# Reading an acidic surface: a nanobody against a thiol:disulfide interchange protein

A single tryptophan sits among the glutamates of a mostly helical site on a thiol:disulfide interchange protein from Bacteroidota. That site is the target of the nanobody (VHH) examined here. Every structure and every shift in binding described below comes from computation, not from experiment.

Target sequence: MKKLFVLLIVLCCIHVYAQNRTLPDISIKDVNGVEKAIQSYATNGKISIFSFWATWCAPCKKELNNISEVYDDWKKEYGLEVIAVSIDNARNVAKVKPYVDGQAWDYEVLLDTNEEFKRAMNVQTVPFTMLVDKSGKIVYTHIGYVEGDEFNLEEEIQKIK

Starting nanobody: QVQLQESGGGLVQAGGSLRLSCAASGRTSMVQVYGWFRQAPGKEREFVATVLAKDGSTVYADFVKGRFTLSRDNAKNMVYLQMNSLKPEDTAVYYCGARLSLVLSRKPEDYKYWGQGTQVTVSS

The two are predicted to dock like this:
């Protein structure tokens, strides 16, 4: 019994450790109600940046506004896309599309209303950023935002382009 | 949100030197690349030199041929273009541009912010 229990604990730790390296096998909707398979971003030949945010998150909105000033340059230079993942719950999800439209953001916007994607990636707080290479491997993460962090992100993008 | 102001232009005889300055103000922490461009009457804005603010890496147009040196002083938010061995064909309005991406660019359309320009006139 004790030897089998120790083996199960070791196997659990291995699985948890591995899950933080790749995108999950889940689907969530975008702001237009279109279902998106998260693993499709691992196979589309692009670098992907996932930015977890909410309409109530002031530092998240500042980050995405500042990235929007360089996003055209980044798409051109790196062949990447930014996916803004809203964690707004059912009470707030209706605010997401009007906010995005009002900012004129050119991002793909997903609705993680039930936090399925947030939980799968073990995201604790927003803002949270993941950089995913063309093979679907997560190569960089960042918690929080201060002005200038987007240029540290750009340095990491340059390493994997 | 970023303001650029050029200075140091003027009239100089062929073979002479000028030092152009570009003062940046506003949200200067966002600027990653500075560039110098020039525009002669009836011509398009032409690339002269560009620099990465963080490490000073530079790229020059081929016509520069070592005559111009671009430098920056991040503490003062200043960018300089030292122009030596000036020729009549260097006569133009010189513009400072700023770019928010880390990638150096020779293309004026990649620069988001511009100064008003400073006239350089080289007499024969």

Residues are numbered sequentially along each chain, not by an antibody scheme. The target's tryptophan, W74, lies in a helical stretch running from N66 to Y78. Another runs from E150 to Q158, and E147 sits in a loop. All substitutions are in the nanobody, and each round starts from the best design so far.

## Round 1

What does M30->R do in CDR1?

The substitution is predicted to be advantageous. Methionine rests against the target's N66 and E147. Arginine still leans on N66, adds a hydrogen bond to its backbone, and forms salt bridges with E69, E147 and E150. A long, positive side chain appears well suited to this cluster of carboxylates, and R30 is carried forward.

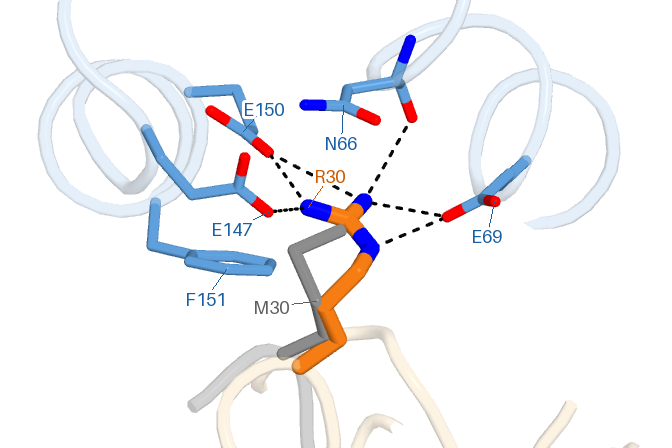
M30->R beside target residues N66, E69, E147 and E150, with the old side chain in gray, the new one in orange and the target's residues in blue. Dashes in these pictures mark polar contacts in a single prediction; some don't hold up in repeat predictions, and the text doesn't count them.

## Round 2

How does R99->S in CDR3 compare?

It ranks worse. Arginine pairs with the target's D73, whereas serine finds no lasting partner. The nanobody's R27 also loses its hydrogen bond to target N66. Giving up a salt bridge with nothing in return probably explains the drop, and R99 stays.

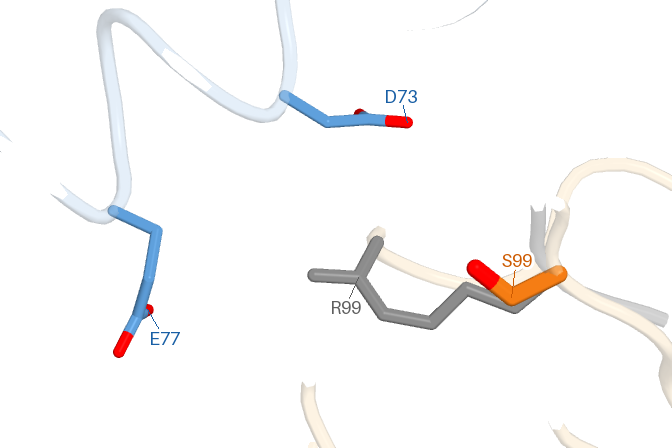
R99->S with target residues D73 and E77.

## Round 3

What follows from combining R30->E, L100->W and D110->V?

The predicted effect is negative. E30 trades arginine's salt bridges for contact with the target's F151 and sits near the like charge of E147. In CDR3, V110 gives up a salt bridge to target K76 and only grazes D73. Where leucine touched target E69, W100 hydrogen-bonds to it and reaches V70, W74, E150 and F151.

The nanobody shifts on the target, and its R27 loses bonds to target N66 and E69. Charge reversal at position 30 is a plausible cause, though the substitutions cannot be separated. None is kept.

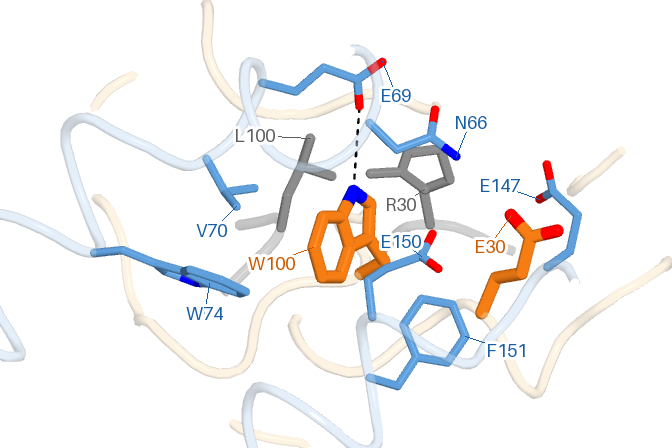
L100->W and R30->E among target residues E69, V70, W74, E147 and F151.

## Round 4

What happens with R30->K?

This variant underperforms in silico. Lysine retains a hydrogen bond to the target's N66 and a salt bridge with E69, but the links to E147 and E150 disappear, as does the bond from nanobody R27 to N66. Positive charge alone seems insufficient: arginine's broad guanidinium group can span carboxylates that lysine's compact tip may miss. R30 remains.

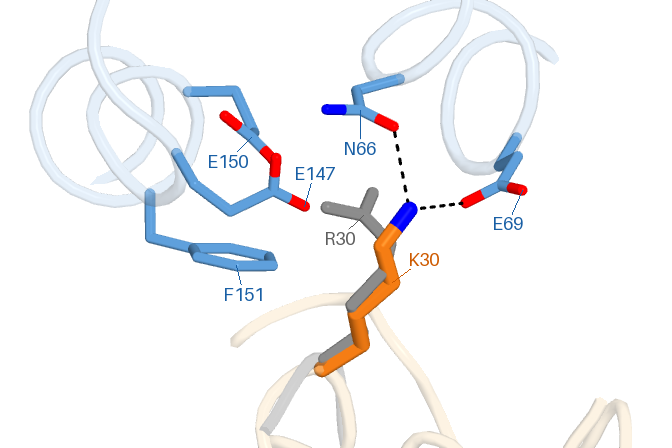
R30->K facing target residues N66, E69, E147 and E150.

## Round 5

How do S101->D and D110->E fare together in CDR3?

The pair is predicted to be very damaging. Serine 101 hydrogen-bonds to the target's E154, while aspartate puts a negative charge close to both E154 and D73. E110 loses the salt bridge to target K76.

The nanobody's K112 takes over from R99 as the partner of target D73, and R30 loses its salt bridge with target E147. Repulsion around D101 is a likely contributor, although it is not tested alone. Both substitutions are discarded.

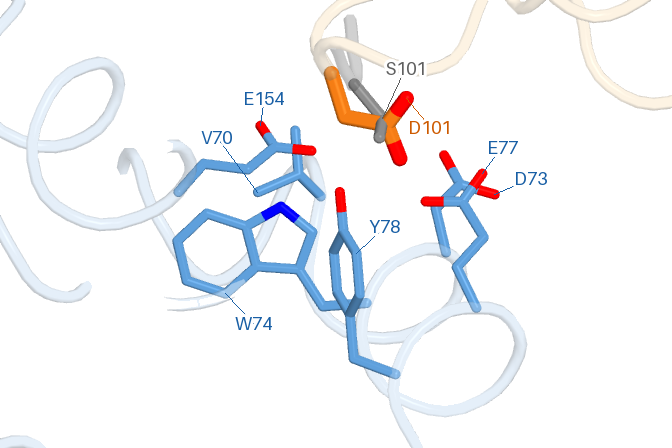
S101->D with target residues D73, W74, E77 and E154.

## Round 6

Where does R30->T leave the design?

It is expected to be a much weaker binder. Threonine only brushes the target's F151, and arginine's bonds to N66, E69, E147 and E150 are gone. A short, neutral side chain evidently offers neither the reach nor the charge to replace them, so R30 stays.

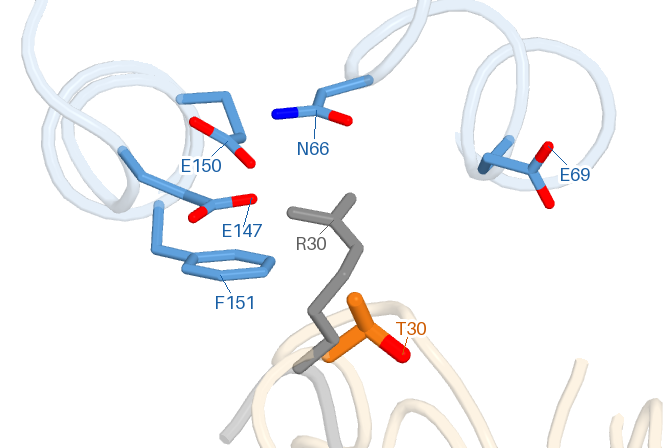
R30->T near target residues N66, E69, E147, E150 and F151.

## Round 7

What is the result of R30->D with K112->R?

The variant ranks far worse. Previously, R30 engaged the target's glutamate cluster, and K112 in CDR3 hydrogen-bonded to the backbone of target E69. The variant cannot be placed reliably on the target, so its contacts are unknown. An aspartate facing glutamates could well be repelled, but the share due to R112 is unresolved. Neither is retained.

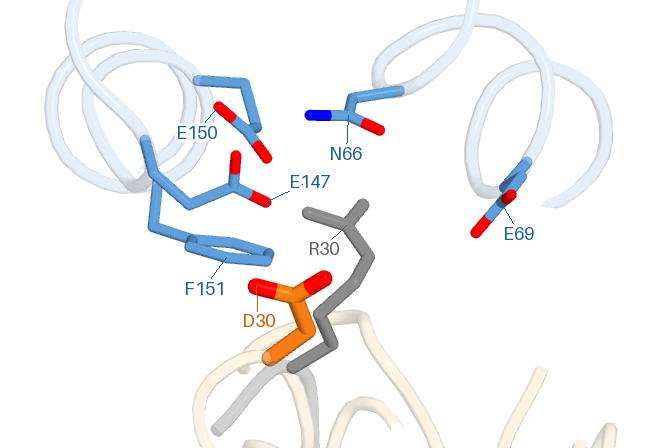
R30->D with target residues N66, E69, E147 and E150.

## Round 8

What do L100->F and L102->I bring to CDR3?

Together they outperform the best design so far in silico. Phenylalanine rests on the target's E69, as leucine did. Isoleucine 102 preserves a backbone hydrogen bond to target E154 and contact with E154 and E155, while also touching F151 and Q158.

The branched side chain may fit this helix more closely, although the gain belongs to the pair. Both are carried forward, even though nanobody R27 loses its bonds to target N66 and E147.

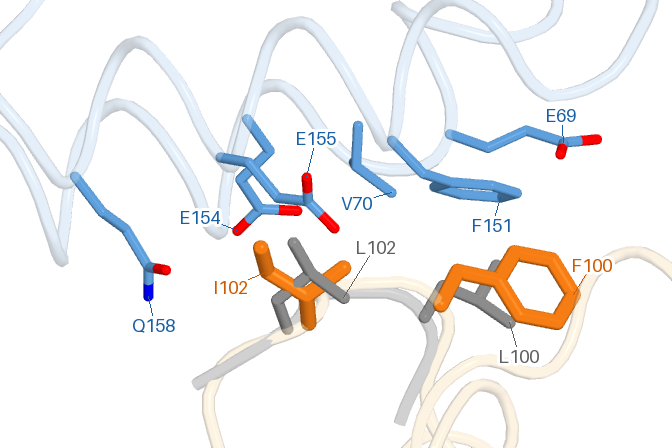
L102->I and L100->F against target residues E69, F151, E154, E155 and Q158.

## Round 9

How does the design respond to R30->H, I102->V and K112->P?

The predicted effect is strongly negative. Histidine, shorter than arginine and usually neutral, manages just a hydrogen bond to the target's E147. Valine 102 holds on to target F151 and E154 but no longer touches E155 or Q158. Proline 112 loses the hydrogen bond to the backbone of target E69. Each substitution removes something, so all may contribute, and the set is dropped.

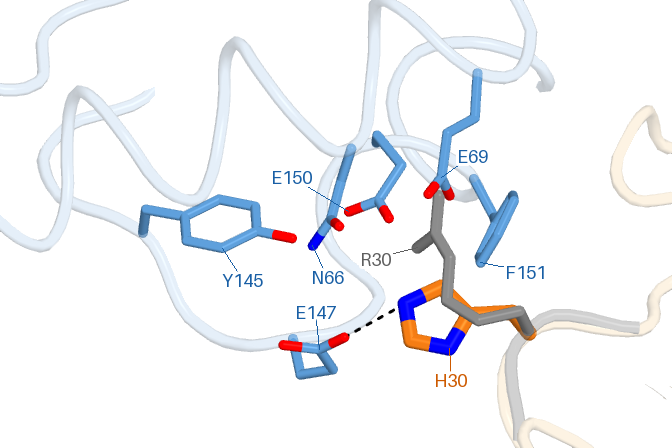
R30->H beside target residues N66, E69, E147 and E150.

## Round 10

What comes of K54->H, S101->I and V103->K?

This combination ranks worse. In CDR2, H54 loses lysine's salt bridge with the target's E155. I101 exchanges serine's hydrogen bond to target E154 for nonpolar contact across V70, D73, W74 and E77. K103 still lies against target E77 and now forms a salt bridge with it.

Elsewhere, nanobody R99 lets go of target D73, and nanobody D110 comes near the like-charged target E77. These electrostatic costs may outweigh the gains, but no one substitution can be blamed. None is adopted.

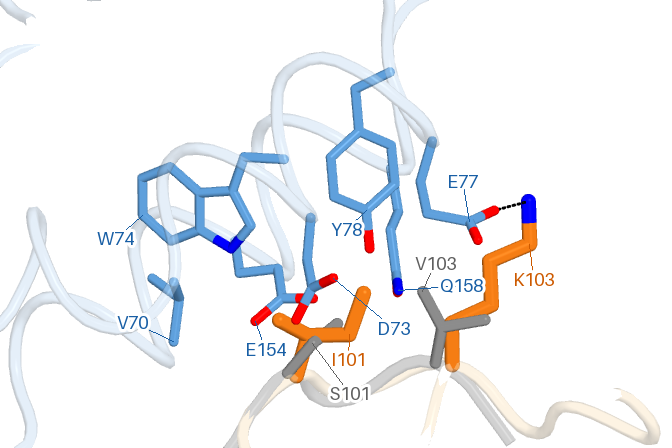
S101->I and V103->K with target residues V70, D73, W74, E77 and Y78.

## Round 11

How do S101->I, I102->R and P108->A perform?

They underperform in silico. I101 again covers the target's V70, D73, W74 and E77, and the salt bridge from nanobody R99 to D73 again disappears. R102 stays against target F151 and E154, adding a salt bridge with E155 and a backbone hydrogen bond to Q158. Position 108 makes no persistent contact as either residue.

The contacts do not readily explain the decline, though removing proline might loosen CDR3. The best design so far is unchanged.

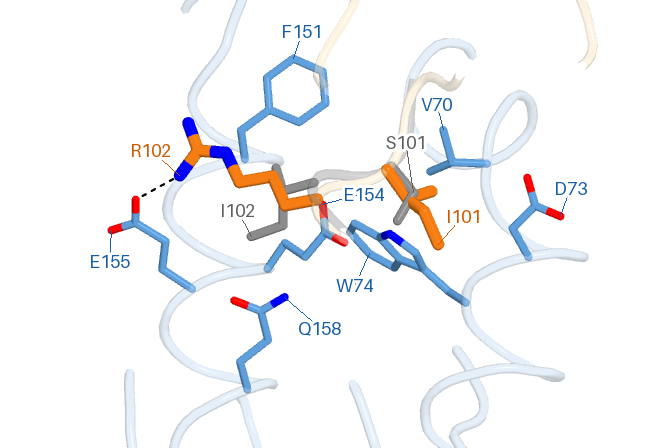
I102->R and S101->I among target residues V70, W74, F151, E154 and E155.

## Round 12

What is the effect of R30->I, S101->V and D110->K?

A much weaker binder is expected. I30 touches only the target's F151 and cannot form salt bridges. V101 meets target D73 and E77 but gives up serine's hydrogen bond to E154. K110 loses the pairing with target K76 and hardly reaches E77.

Nanobody R99 switches from target D73 to E77, and I102 leaves target F151. Given rounds 4 and 6, the loss of R30 probably matters considerably. The substitutions are set aside.

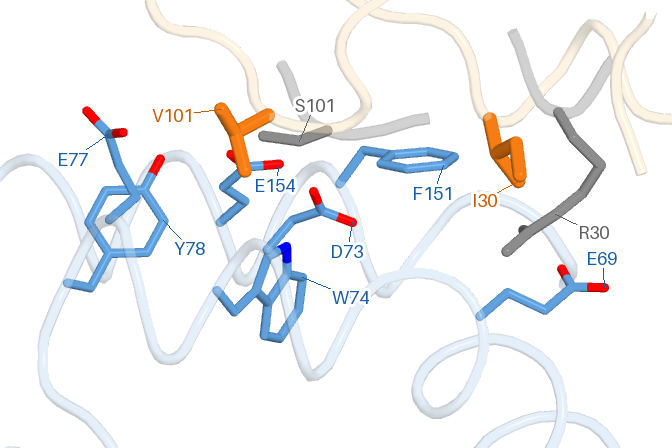
R30->I and S101->V with target residues E69, D73, E77 and F151.

## Round 13

What happens when R30->Q accompanies F100->I and S101->T?

The combination is predicted to be highly damaging. Glutamine hydrogen-bonds to the target's E69 but has no charge to pair with the glutamates. I100 lies against target E69 and now V70, while T101 touches V70 and D73 without serine's bond to E154.

Nanobody S29 gains a hydrogen bond to target E147, and R99 loses target D73. The added contacts apparently cannot offset the missing salt bridges, and nothing is carried forward.

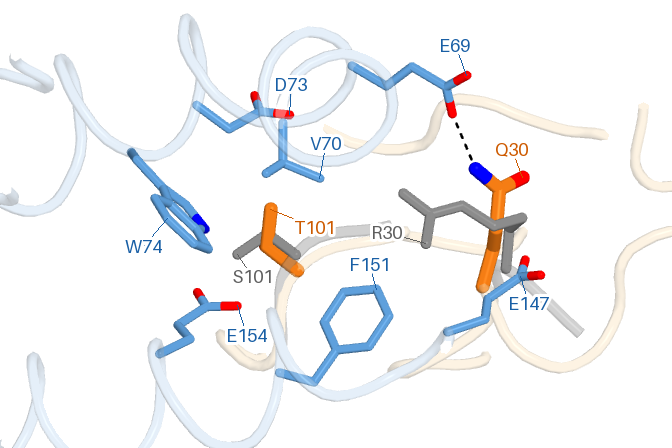
R30->Q and S101->T near target residues E69, V70, D73 and E147.

## Round 14

How does the set V33->T, F100->L and S101->I compare?

It ranks better, and all of it is kept. Position 33 in CDR1 has no stable target contact before or after, and the restored L100 rests on target E69 as phenylalanine did. I101 replaces serine's hydrogen bond to target E154 with a hydrophobic surface against V70, D73, W74 and E77.

Nanobody R27 regains its bonds to target N66 and E147. I102 swaps its packing on target E155 and Q158 for a backbone hydrogen bond to Q158. R99 loses target D73, so that salt bridge seems dispensable in this setting.

Covering the target's valine and tryptophan may help. However, I101 also appears in the lower-ranked variants of rounds 10 and 11, so the accompanying substitutions matter.

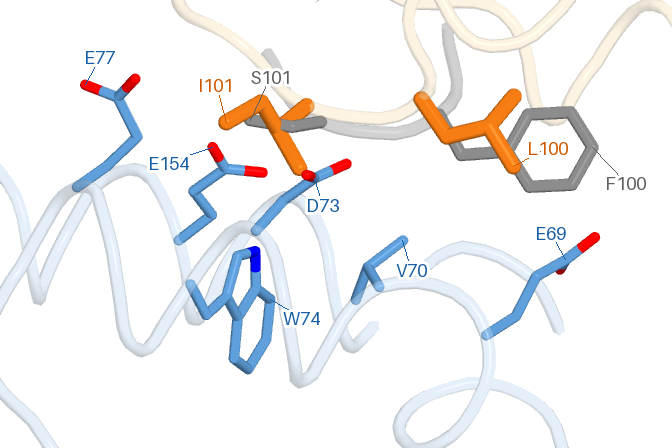
S101->I and F100->L against target residues E69, V70, D73, W74 and E77.

## Round 15

What do R99->S, L100->P and I102->T do to the design?

The predicted effect is sharply negative. R99 had no regular partner by now, but L100 touched the target's E69, and I102 lay on F151 and E154. No dependable binding arrangement emerges for the variant. Proline may distort CDR3, and threonine offers less nonpolar surface, but these explanations remain untested. The substitutions are not kept.

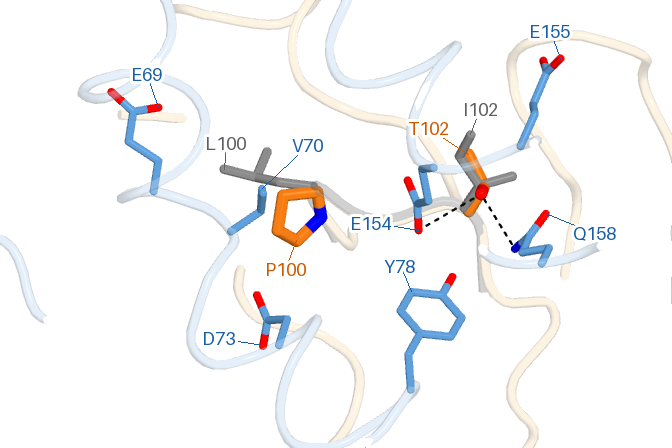
I102->T and L100->P with target residues E69, V70, E154 and Q158.

## Round 16

How do R30->H, Q32->F and I102->Y fare?

They underperform badly in silico. The residues replaced all touched the target's F151, and R30 also supplied its salt bridges. The variant's position on the target is too uncertain to assign new contacts. Bulky rings might crowd F151, while histidine is unlikely to replace arginine's charge. This set is also dropped.

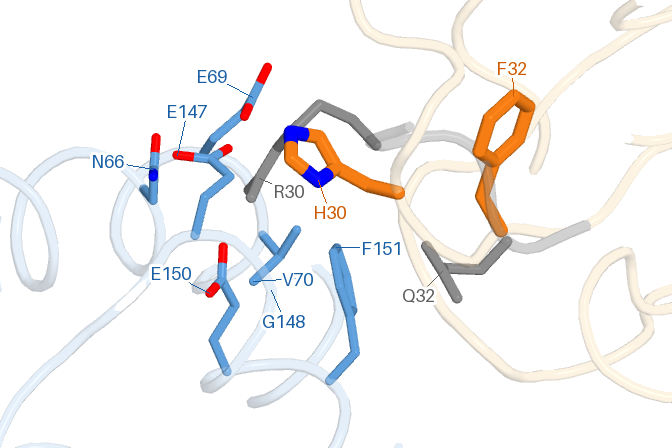
R30->H and Q32->F, with the variant laid onto the earlier design's pose, beside target residues E69, E147, E150 and F151.

## The best design

The round 14 design is the overall best. It carries M30->R, V33->T, S101->I and L102->I, ranks far better than the starting nanobody, and has a confidently predicted interface.

Final nanobody: QVQLQESGGGLVQAGGSLRLSCAASGRTSRVQTYGWFRQAPGKEREFVATVLAKDGSTVYADFVKGRFTLSRDNAKNMVYLQMNSLKPEDTAVYYCGARLIIVLSRKPEDYKYWGQGTQVTVSS

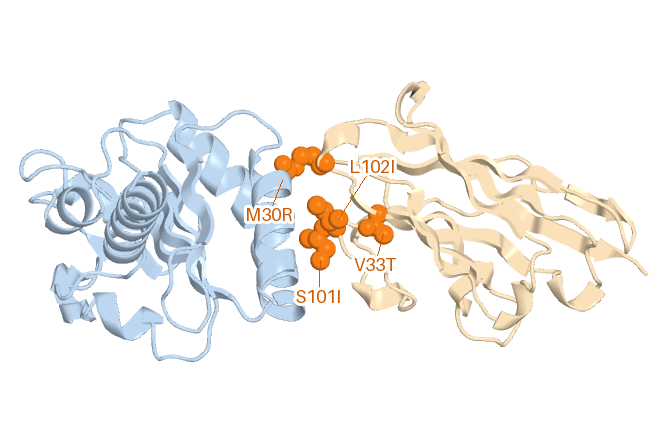
The whole final complex, with the target in pale blue, the nanobody in pale orange and the side chains that differ from the start as orange spheres.

## What this target wants

Above all, the predictions favor arginine at nanobody position 30, where it engages the target's N66, E69, E147 and E150. Every variant that replaces it ranks worse, even with lysine. The nanobody's R27 joins the same acidic cluster, K54 pairs with target E155, and K112 bonds to the backbone of target E69.

In CDR3, the favored design presents aliphatic side chains. L100 lies on target E69, I101 on V70, D73, W74 and E77, and V103 on E77 and Y78. I102 shares target F151 with the nanobody's Q32 and makes backbone hydrogen bonds to target E154 and Q158. The evidence for the isoleucines comes from combined substitutions, so neither has a separately established benefit.

The predictions argue against short or neutral residues at position 30 and, less directly, against acidic ones at 30 or 101. Proline at 100 and aromatic rings at 32 and 102 also call for caution, although they are tested only in combinations. Extra contacts alone do not ensure a better rank: the favored pattern is long, positive side chains at the glutamates, with nonpolar ones over W74 and F151.